# Designing a nanobody against archaeal arsenate reductase (ArsC)

The target is arsenate reductase (ArsC) from Archaea, possibly a single domain of it, and the binder is a nanobody.

Target sequence: MKLYHNPRCSKSRQTLDLVNNESPEIVLYLKNPLSKQQIKDLITRLKDPISELIRWGDKEAPNKPEHIDSGVIIDILVENPKLMQRPILDNGKVAIICRPPEKSLDLF

Starting design: QVQLVESGGALVQPGGSLRLSCAASGFTSSDYLVRWYRQAPGKEREWVAGMLASEDYTSYEDSVKGRFTISRDDARNTVYLQMNSLKPEDTAVYYCNVWSDKEYWGQGTQVTVSS

Backbone model:
Amino acid sequence: MKLYHNPRCSKSRQTLDLVNNESPEIVLYLKNPLSKQQIKDLITRLKDPISELIRWGDKEAPNKPEHIDSGVIIDILVENPKLMQRPILDNGKVAIICRPPEKSLDLF
Amino acid sequence: QVQLVESGGALVQPGGSLRLSCAASGFTSSDYLVRWYRQAPGKEREWVAGMLASEDYTSYEDSVKGRFTISRDDARNTVYLQMNSLKPEDTAVYYCNVWSDKEYWGQGTQVTVSS
């Protein structure tokens, strides 16, 4: 079980508190950015719409394209890892964006 | 409208093979995410395999790696799941799932692995 975590994000910290007893692997994706292959893997298991992987409201985000496919998402996240939505909980079968943090409980 | 029709589910003995098909219609793009899910009796639906068509990339759940292979035939607009070395634990309804500009589901096809 992996938690994609940003310690500076309150929802990410709240999710860590909820799932801590499961001893998740903490992935500090801003310190060690995901590879292109790791982003592809995450997309294949993501239960949420893949367009929600991008923080479109961030000032560094590009204009949201009319058509958003996996290639667009991969390119954005390779170029700027801080645009990845967080937290994400991935148990190797399902990945979910834990917004609100209580969504993490669906993976137990 | 996009439609997904799964087929190929059957009763098979342990160690046997099946190939599931997911025929897609109504798509105008070859750039899509395809997934296979399964739901065993009394359990939640779980992801089995995924394919990023534009990236020529496939990924599998650990328990099916080396036994299951996802593939596609773009000319026929069809996705396949080849299932080899089937086990009783693979018994489930298998669902095709496609994401393009939104998410689409098929109705499912039953796979039963029993002697």

Every structure and every verdict below is a prediction model's view of the interface, not a lab measurement. Residues are numbered sequentially along each chain.

## 1. Glycine 50 to asparagine with leucine 52 to threonine

This mutant carries two swaps in the binder's second loop, and it is predicted to bind worse than the starting design, which remains the best design so far. Leu52 rests on the target's Lys40, Ile43 and Thr44, along one helix, while Gly50 only grazes Thr44. The model cannot place the mutant reliably, so its new contacts are unknown. Threonine is smaller and more polar than leucine, which may cost greasy contact, but the pair was changed together and the blame is shared.

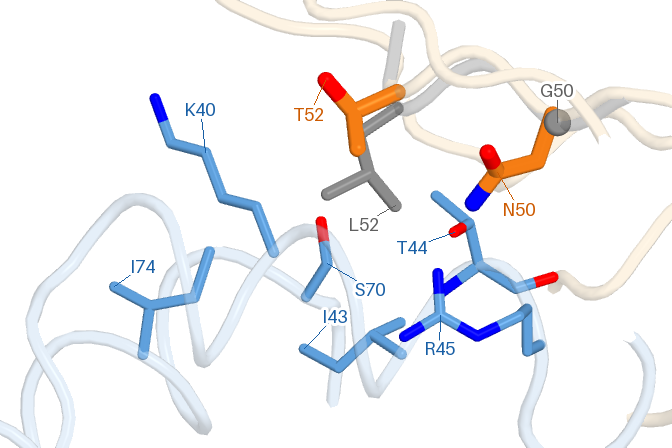
Glycine 50 to asparagine and leucine 52 to threonine laid onto the earlier design's pose, near Lys40, Ile43 and Thr44; old side chains are gray, new ones orange and target residues blue. The close-ups each come from a single predicted structure, whose polar contacts are dashed; some don't hold up in repeat predictions, and the text doesn't count them.

## 2. Tyrosine 57 to glutamine

Swapping this second-loop tyrosine for glutamine gives weaker predicted binding, and the starting design is kept. Tyr57 lies across the target's Gln37, Lys40, Asp41 and Thr44 and also hydrogen-bonds to Asp41. No trustworthy arrangement is predicted for Gln57. Glutamine can still form hydrogen bonds but has no aromatic ring, so the loss of that broad, flat surface is a likely reason.

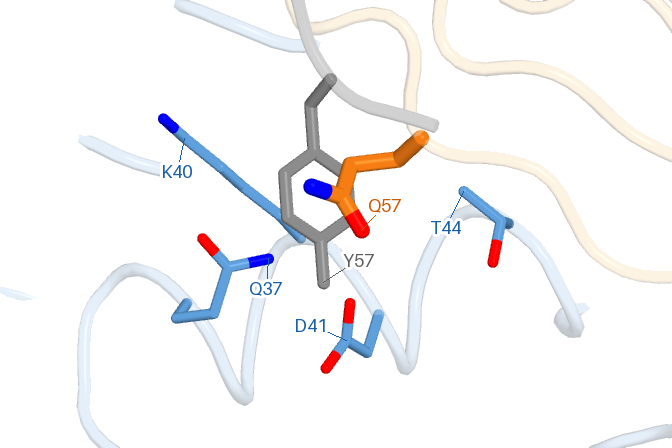
Tyrosine 57 to glutamine, with the target's Gln37, Lys40, Asp41 and Thr44.

## 3. Glutamate 55 to leucine

With leucine at position 55, also in the second loop, the mutant underperforms the best design so far in silico and is set aside. Glu55 forms a salt bridge with the target's Lys40 and touches Ile74. The model is too unsure of the mutant's placement to show what Leu55 does. Leucine has no charge to offer Lys40, which probably matters more than any added greasiness beside Ile74.

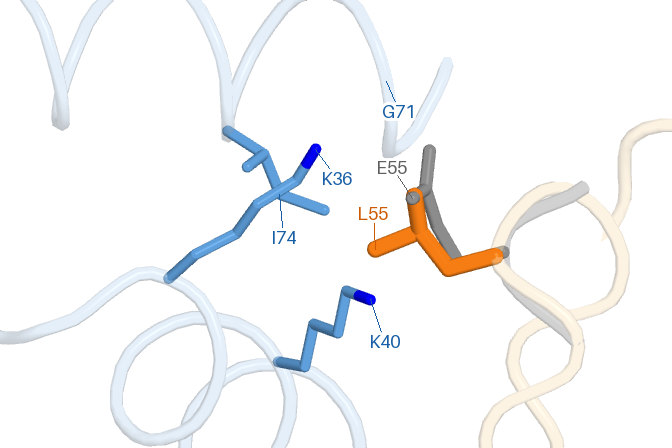
Glutamate 55 to leucine laid onto the earlier design's pose, near the target's Lys40 and Ile74.

## 4. Arginine 35 to tryptophan

Predicted affinity decreases when this arginine, at the end of the first loop, becomes tryptophan; the starting design still leads. The side chain of Arg35 hydrogen-bonds to the backbone of the target's Leu46, in the loop after the main helix. Where Trp35 would sit is not predicted with confidence. Tryptophan is bulky and uncharged, and it may be a poor stand-in for arginine's long, strongly polar side chain.

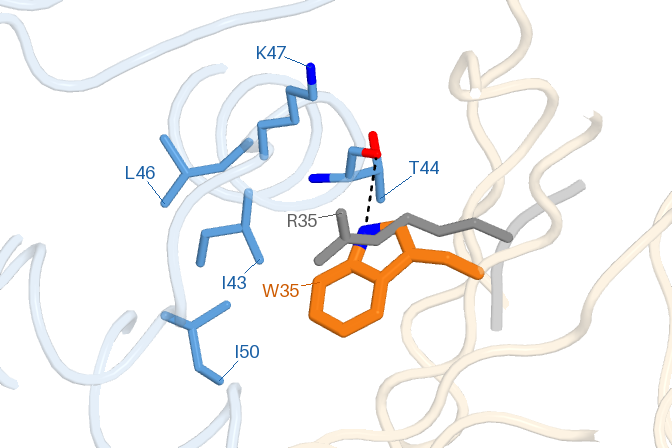
Arginine 35 to tryptophan, with the target's Thr44, Leu46 and Ile50 among the residues drawn.

## 5. Leucine 52 to asparagine

Here leucine 52 is swapped alone, for asparagine, and the mutant is predicted to bind worse; nothing is carried forward. The contacts at stake are again those with the target's Lys40, Ile43 and Thr44. The mutant's own contacts cannot be read, because its pose is uncertain. Asparagine is polar where leucine is greasy, a plausible handicap beside Ile43.

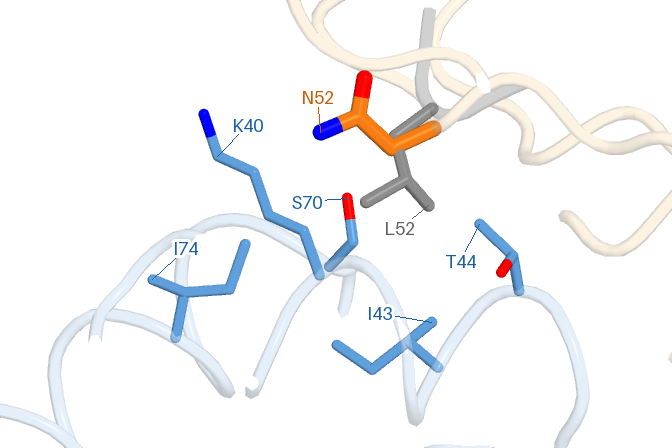
Leucine 52 to asparagine laid onto the earlier design's pose, near the target's Lys40, Ile43 and Thr44.

## 6. Leucine 33 to asparagine

The same kind of swap in the first loop, leucine 33 to asparagine, also makes predicted binding weaker, so the starting design stands. Leu33 nestles against the target's Thr44. The model offers no dependable position for Asn33. The likely cost is again a greasy side chain replaced by a polar one.

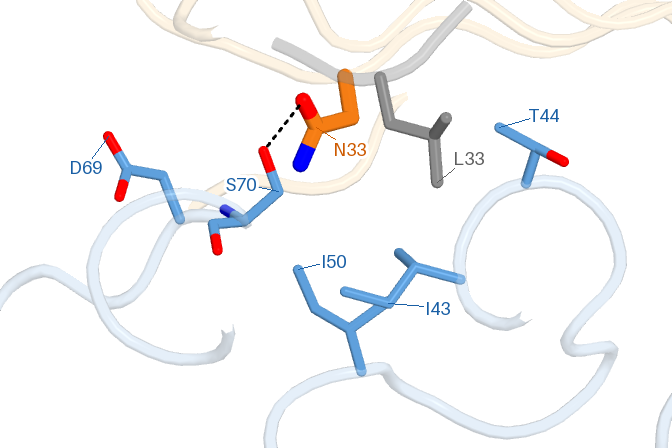
Leucine 33 to asparagine, with the target's Ile43, Thr44 and Ile50 among the residues drawn.

## 7. Glycine 50 to serine with serine 59 to asparagine

This double mutant is predicted to bind worse than the best design so far, and neither swap is kept. Gly50 has only a glancing touch on the target's Thr44. Ser59, near the end of the second loop, does more: it hydrogen-bonds to Asp41 and sits against Thr44. With the mutant's pose unresolved, the fate of those contacts is unknown. The larger asparagine may fit less well in Ser59's place, though Ser50 could equally be at fault.

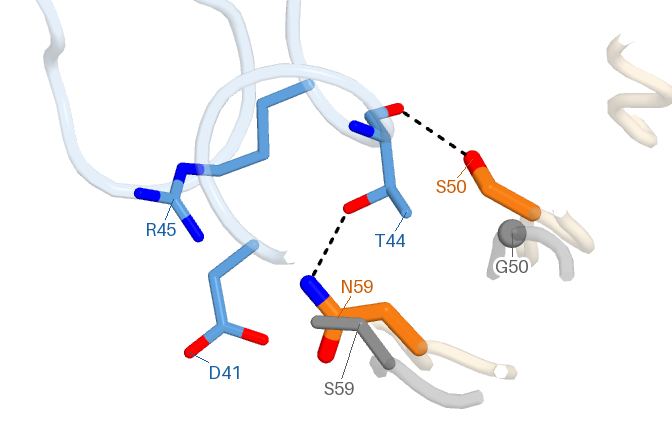
Glycine 50 to serine and serine 59 to asparagine, near the target's Asp41 and Thr44.

## 8. Glycine 50 to asparagine with leucine 52 to arginine

Pairing Asn50 with an arginine at position 52 underperforms in silico, and the starting design remains the base. Leu52's contacts with Lys40, Ile43 and Thr44 are once more what is put at risk, and once more the mutant has no reliable pose. Arginine would bring positive charge towards the target's positive Lys40, a likely source of repulsion. The two swaps cannot be separated.

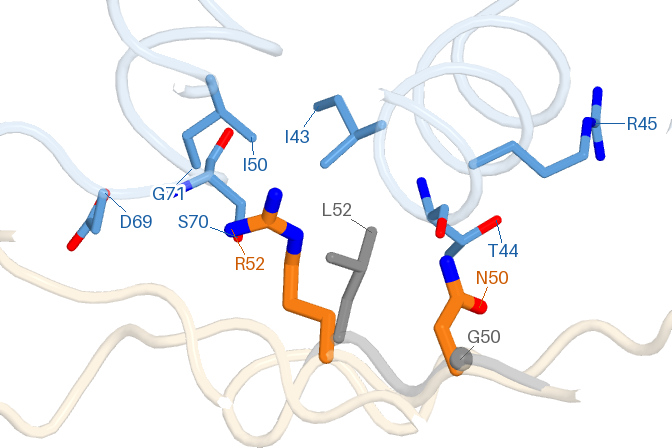
Glycine 50 to asparagine and leucine 52 to arginine laid onto the earlier design's pose, near the target's Ile43 and Thr44.

## 9. Serine 54 to asparagine

Serine 54, at the tip of the second loop, becomes asparagine, and the mutant is predicted to bind better; it becomes the best design so far, and Asn54 is carried forward. The local contacts do not explain this. Ser54 only brushes the target's Ser70 and Gly71, and Asn54 keeps no lasting contact at all. The visible gain is elsewhere: the side chain of the binder's Trp99, in the third loop, now hydrogen-bonds to the backbone of the target's Ile68. How the swap leads to that is unclear.

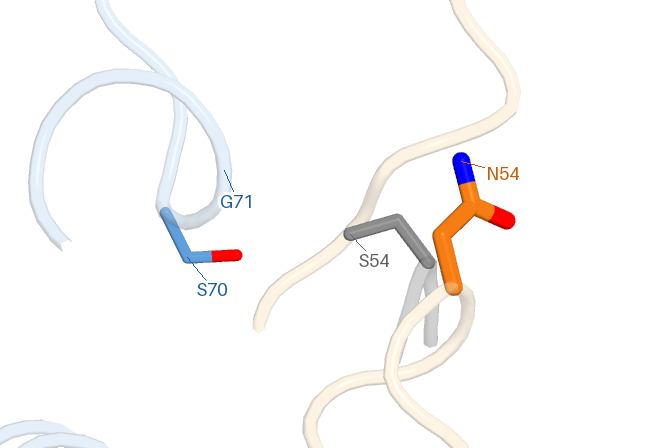
Serine 54 to asparagine, with the target's Ser70 and Gly71.

## 10. Leucine 33 to methionine with tyrosine 57 to arginine

On top of Asn54, this pair of swaps makes predicted binding much weaker, and both are dropped. Leu33 now touches the target's Ile50 as well as Thr44, and Tyr57 still covers Gln37, Lys40, Asp41 and Thr44. The mutant's placement is too uncertain to compare contact by contact. Arginine lacks the aromatic ring and adds positive charge near Lys40, which may explain much of the drop, but Met33 could contribute.

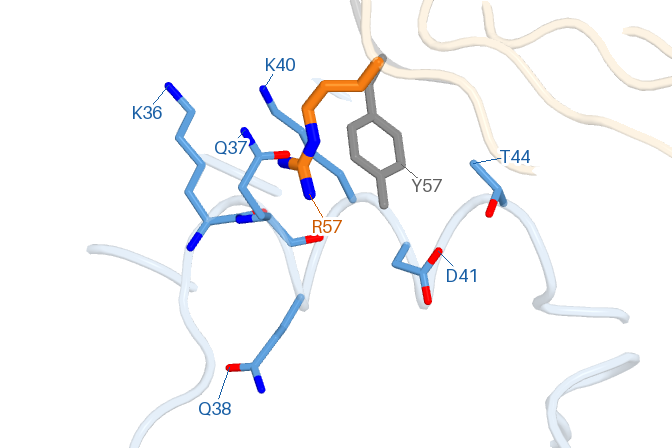
Tyrosine 57 to arginine laid onto the earlier design's pose, near the target's Gln37, Lys40, Asp41 and Thr44.

## 11. Glutamate 55 to aspartate with tyrosine 57 to phenylalanine

These two conservative swaps together outperform the best design so far in silico, so Asp55 and Phe57 join Asn54 in the new best. Asp55 keeps the salt bridge with the target's Lys40 but gives up the contact with Ile74. Phe57 loses the hydrogen bond to Asp41 yet still covers Gln37, Lys40, Asp41 and Thr44. The binder's Ser29 also gains a hydrogen bond to Asp69. The result suggests that the charge at 55 and the ring at 57 are the features worth keeping; which swap helps more is unknown.

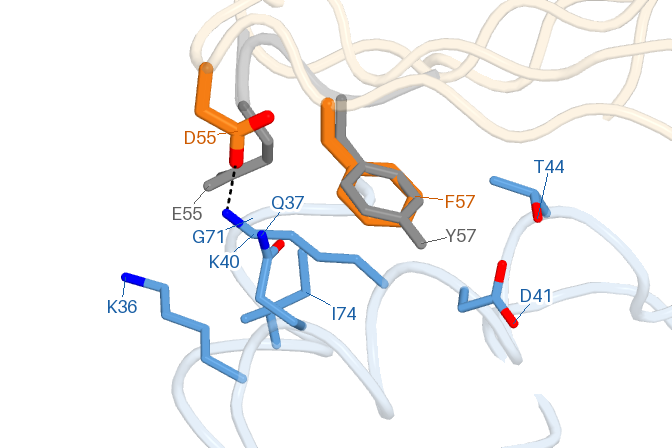
Glutamate 55 to aspartate and tyrosine 57 to phenylalanine, near the target's Gln37, Lys40, Asp41 and Thr44.

## 12. Tryptophan 99 to leucine with serine 100 to asparagine

This third-loop mutant is predicted to bind far worse, and the best design so far is unchanged. Trp99 spreads over the target's Pro49, Ile50, Ser51 and Asp69 and hydrogen-bonds to the backbone of Ile68, whereas Ser100 merely skims Ile68 and Asp69. The mutant's contacts cannot be read with confidence. Leucine is smaller and cannot hydrogen-bond through its side chain, a probable part of the loss, though Asn100 changes too.

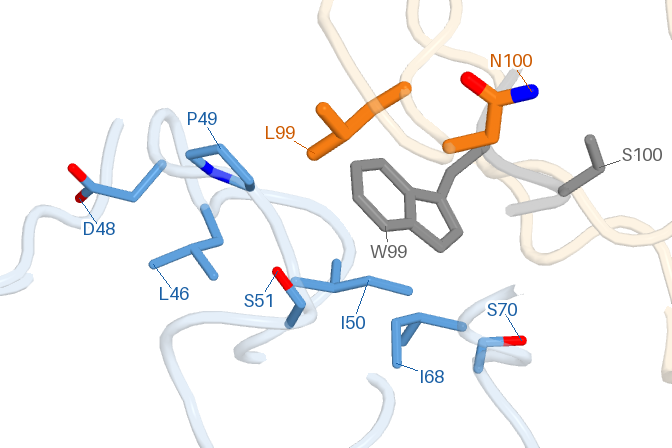
Tryptophan 99 to leucine and serine 100 to asparagine, near the target's Pro49, Ile50, Ser51 and Ile68.

## 13. Arginine 35 to tyrosine with glycine 50 to proline

Predicted affinity decreases sharply with this pair, and neither swap survives. Arg35 lies against the target's Thr44 and hydrogen-bonds to the backbone of Leu46; Gly50 has its usual faint touch on Thr44. No firm pose emerges for the mutant. Tyrosine lacks arginine's charge and reach, while proline is rigid where glycine is flexible, so either could be responsible.

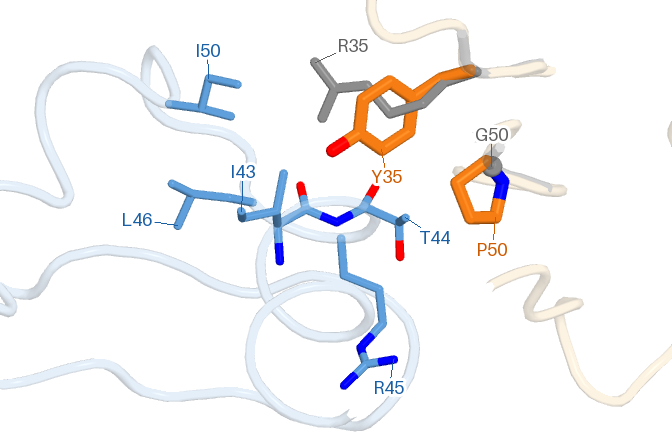
Arginine 35 to tyrosine and glycine 50 to proline laid onto the earlier design's pose, near the target's Thr44 and Leu46.

## 14. Tryptophan 99 to leucine with aspartate 101 to glutamate

The mutant is predicted to bind far worse, and the best design so far stays in place. This time the contacts are visible, and the whole binder shifts. Leu99 rests on the target's Lys47 instead of Trp99's former partners, and Glu101 only grazes Pro49 and Ser51, where Asp101 had sat against His67. Ser29 and Asp31 both lose their contacts with Asp69. New contacts from Leu33, Leu52 and Ser59 do not make up for this. The smaller Leu99 may be a weaker anchor, but the pair is not separated here.

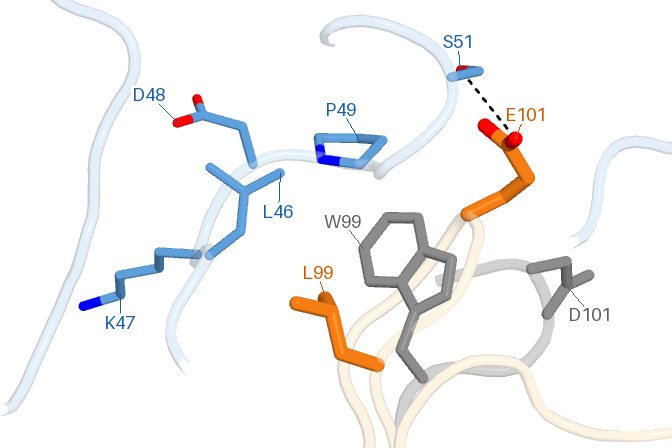
Tryptophan 99 to leucine and aspartate 101 to glutamate, with the old binder laid onto the new pose, near the target's Lys47, Pro49 and Ser51.

## 15. Tryptophan 99 to leucine

Made alone, this swap still gives weaker predicted binding, so Trp99 is retained. Leu99 touches the target's Asp48, Pro49 and Ile50, but contact with Ser51 and Asp69 goes, as does the hydrogen bond to Ile68's backbone. Ser29 also loses its bond to Asp69. Leucine's smaller size and lack of a polar group fit this loss.

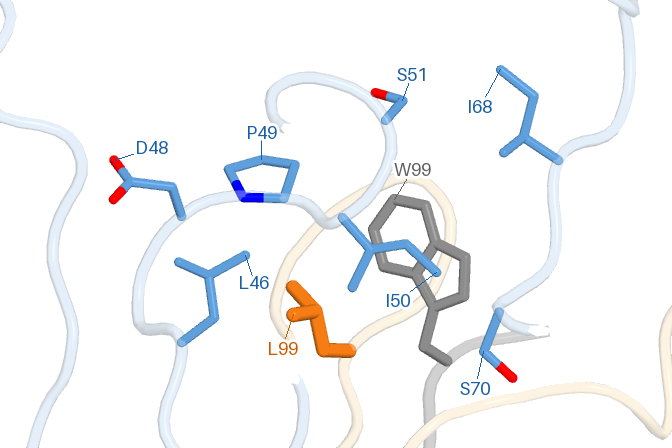
Tryptophan 99 to leucine, with the target's Asp48, Pro49, Ile50 and Ile68 among the residues drawn.

## 16. Leucine 33 to valine with tryptophan 99 to leucine

Adding a trimmed side chain at position 33 to the Leu99 swap yields a mutant that is predicted to bind worse, and it is not adopted. Val33 only skims the target's Ile43, Thr44 and Ile50, and Leu99 is left with Asp48. The pose moves, and a salt bridge from the binder's Glu46 to Lys93 appears without rescuing the prediction. Both new side chains are smaller, which probably thins the greasy contact.

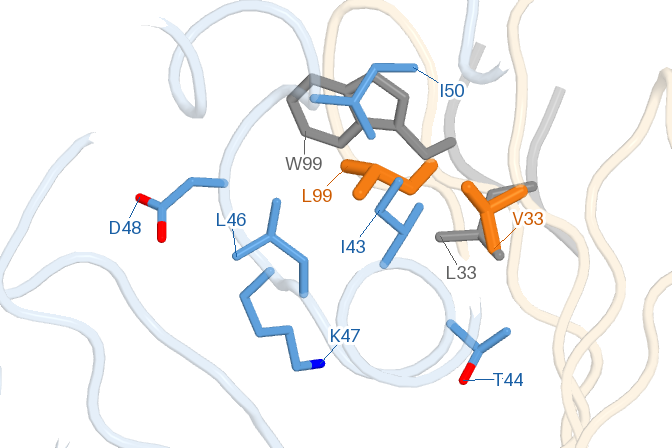
Leucine 33 to valine and tryptophan 99 to leucine, with the old binder laid onto the new pose, near the target's Thr44, Asp48 and Ile50.

## 17. Leucine 33 to valine

On its own, valine 33 also underperforms in silico, and Leu33 stays. The firm contact with the target's Thr44 and Ile50 becomes a light one spread over Ile43, Thr44, Ile50 and Ser70. Arg35 gains hydrogen bonds to the backbones of Ile43 and Thr44, but Ser29 loses its bond to Asp69 and Trp99 its contact with Ser51. Valine is shorter than leucine, so it may fill the space less well.

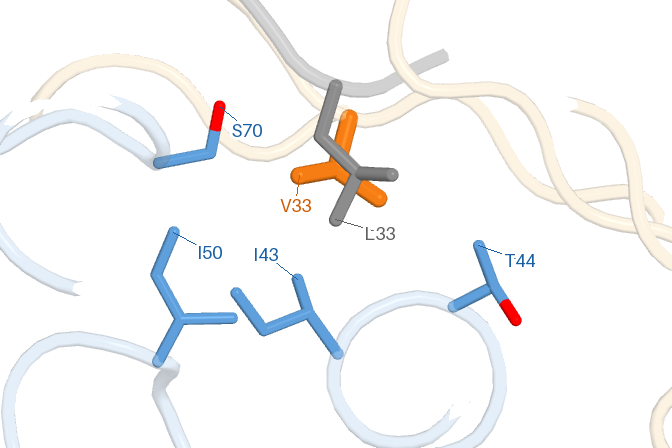
Leucine 33 to valine, with the target's Ile43, Thr44, Ile50 and Ser70.

## 18. Alanine 53 to glycine with tryptophan 99 to leucine

This pair is predicted to bind worse, leaving the best design so far as it was. Position 53, in the second loop, has no lasting contact with the target before or after. Leu99 touches Leu46, Asp48, Pro49 and Ile50 but again lacks the hydrogen bond to Ile68's backbone. The swap at 99 alone also weakened the prediction, so it may account for this result too; any effect of Gly53 is not visible in the contacts.

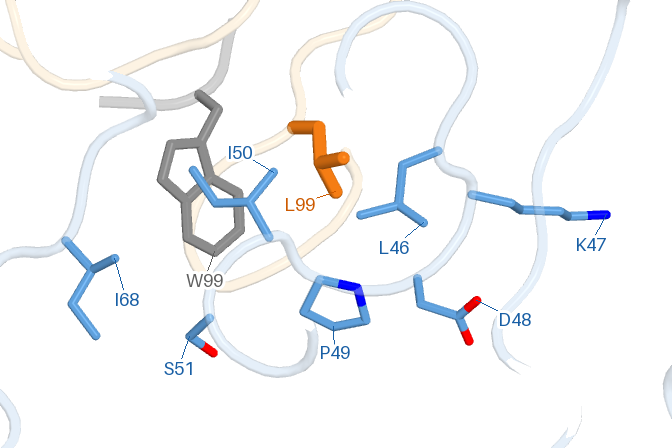
Tryptophan 99 to leucine in the mutant that also carries glycine 53, near the target's Leu46, Asp48, Pro49 and Ile50.

## 19. Serine 100 to asparagine with aspartate 101 to glutamate

With Trp99 intact, these neighbouring third-loop swaps are predicted to bind better, and Asn100 and Glu101 enter the new best. Asn100 barely meets the target's Asp69. Glu101 keeps Asp101's contact with His67 and adds a side-chain hydrogen bond to it, while its own backbone hydrogen-bonds to Asp69. Trp99 gains a hydrogen bond to Asp69 as well, although Ser29 loses its own. Glutamate is longer than aspartate, which may help it engage His67, but the credit belongs to the pair.

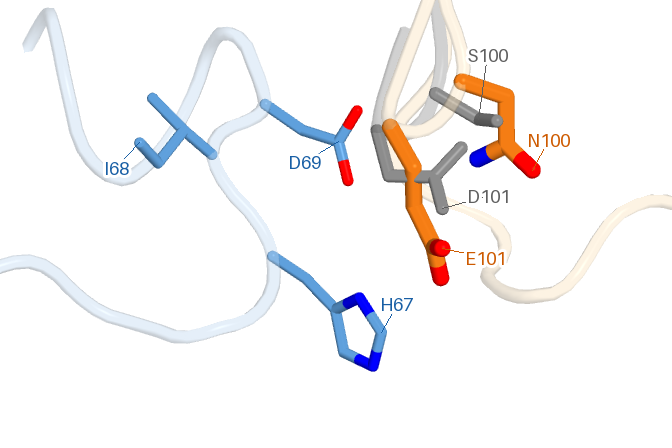
Serine 100 to asparagine and aspartate 101 to glutamate, with the target's His67, Ile68 and Asp69.

The last mutant is the overall best. It differs from the starting design by Asn54, Asp55, Phe57, Asn100 and Glu101, and is predicted to bind far better, with moderate confidence in its interface.

Final design: QVQLVESGGALVQPGGSLRLSCAASGFTSSDYLVRWYRQAPGKEREWVAGMLANDDFTSYEDSVKGRFTISRDDARNTVYLQMNSLKPEDTAVYYCNVWNEKEYWGQGTQVTVSS

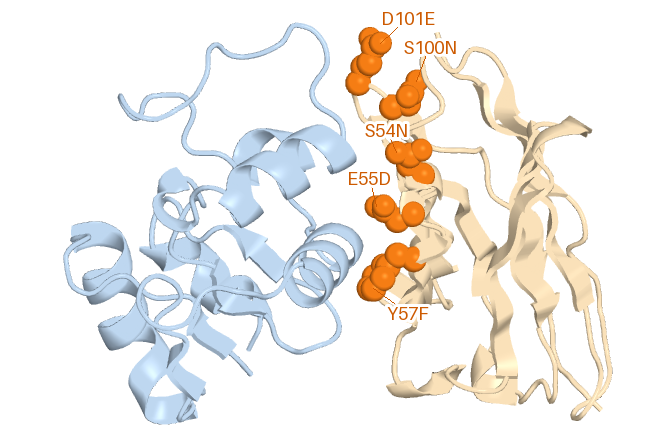
The whole final complex, target pale blue and binder pale orange, with the side chains that differ from the start as orange spheres.

## What this target wants from a binder

The predictions favor a binder that covers the helix from Gln37 to Arg45 and also grips the loop from His67 to Asp69. On the helix, position 57 wants an aromatic ring: phenylalanine serves without tyrosine's hydrogen bond, while glutamine, and arginine in a pair, fare worse. Position 55 wants a negative charge for Lys40; leucine does worse, and aspartate works alongside Phe57. Positions 33 and 52 favor leucine. Asparagine weakens the prediction at either, as does valine at 33, and the other replacements failed only in pairs.

Arginine looks best kept at 35, where its side chain reaches Leu46's backbone, though tyrosine was tried only alongside Pro50. Tryptophan belongs at 99, since every mutant with leucine there is predicted to bind worse. Beside it, glutamate at 101 suits His67, but only in company with Asn100 and an intact Trp99.

Glycine 50 is best left alone as a precaution: every mutant that changes it does worse, yet always with a second swap. The same caution covers Ser59, changed once and in a pair. Asn54 helps for reasons the contacts do not show. Above all, avoid trading greasy or aromatic contacts for small or polar side chains at 33, 52, 57 and 99, and avoid losing the negative charge that faces Lys40.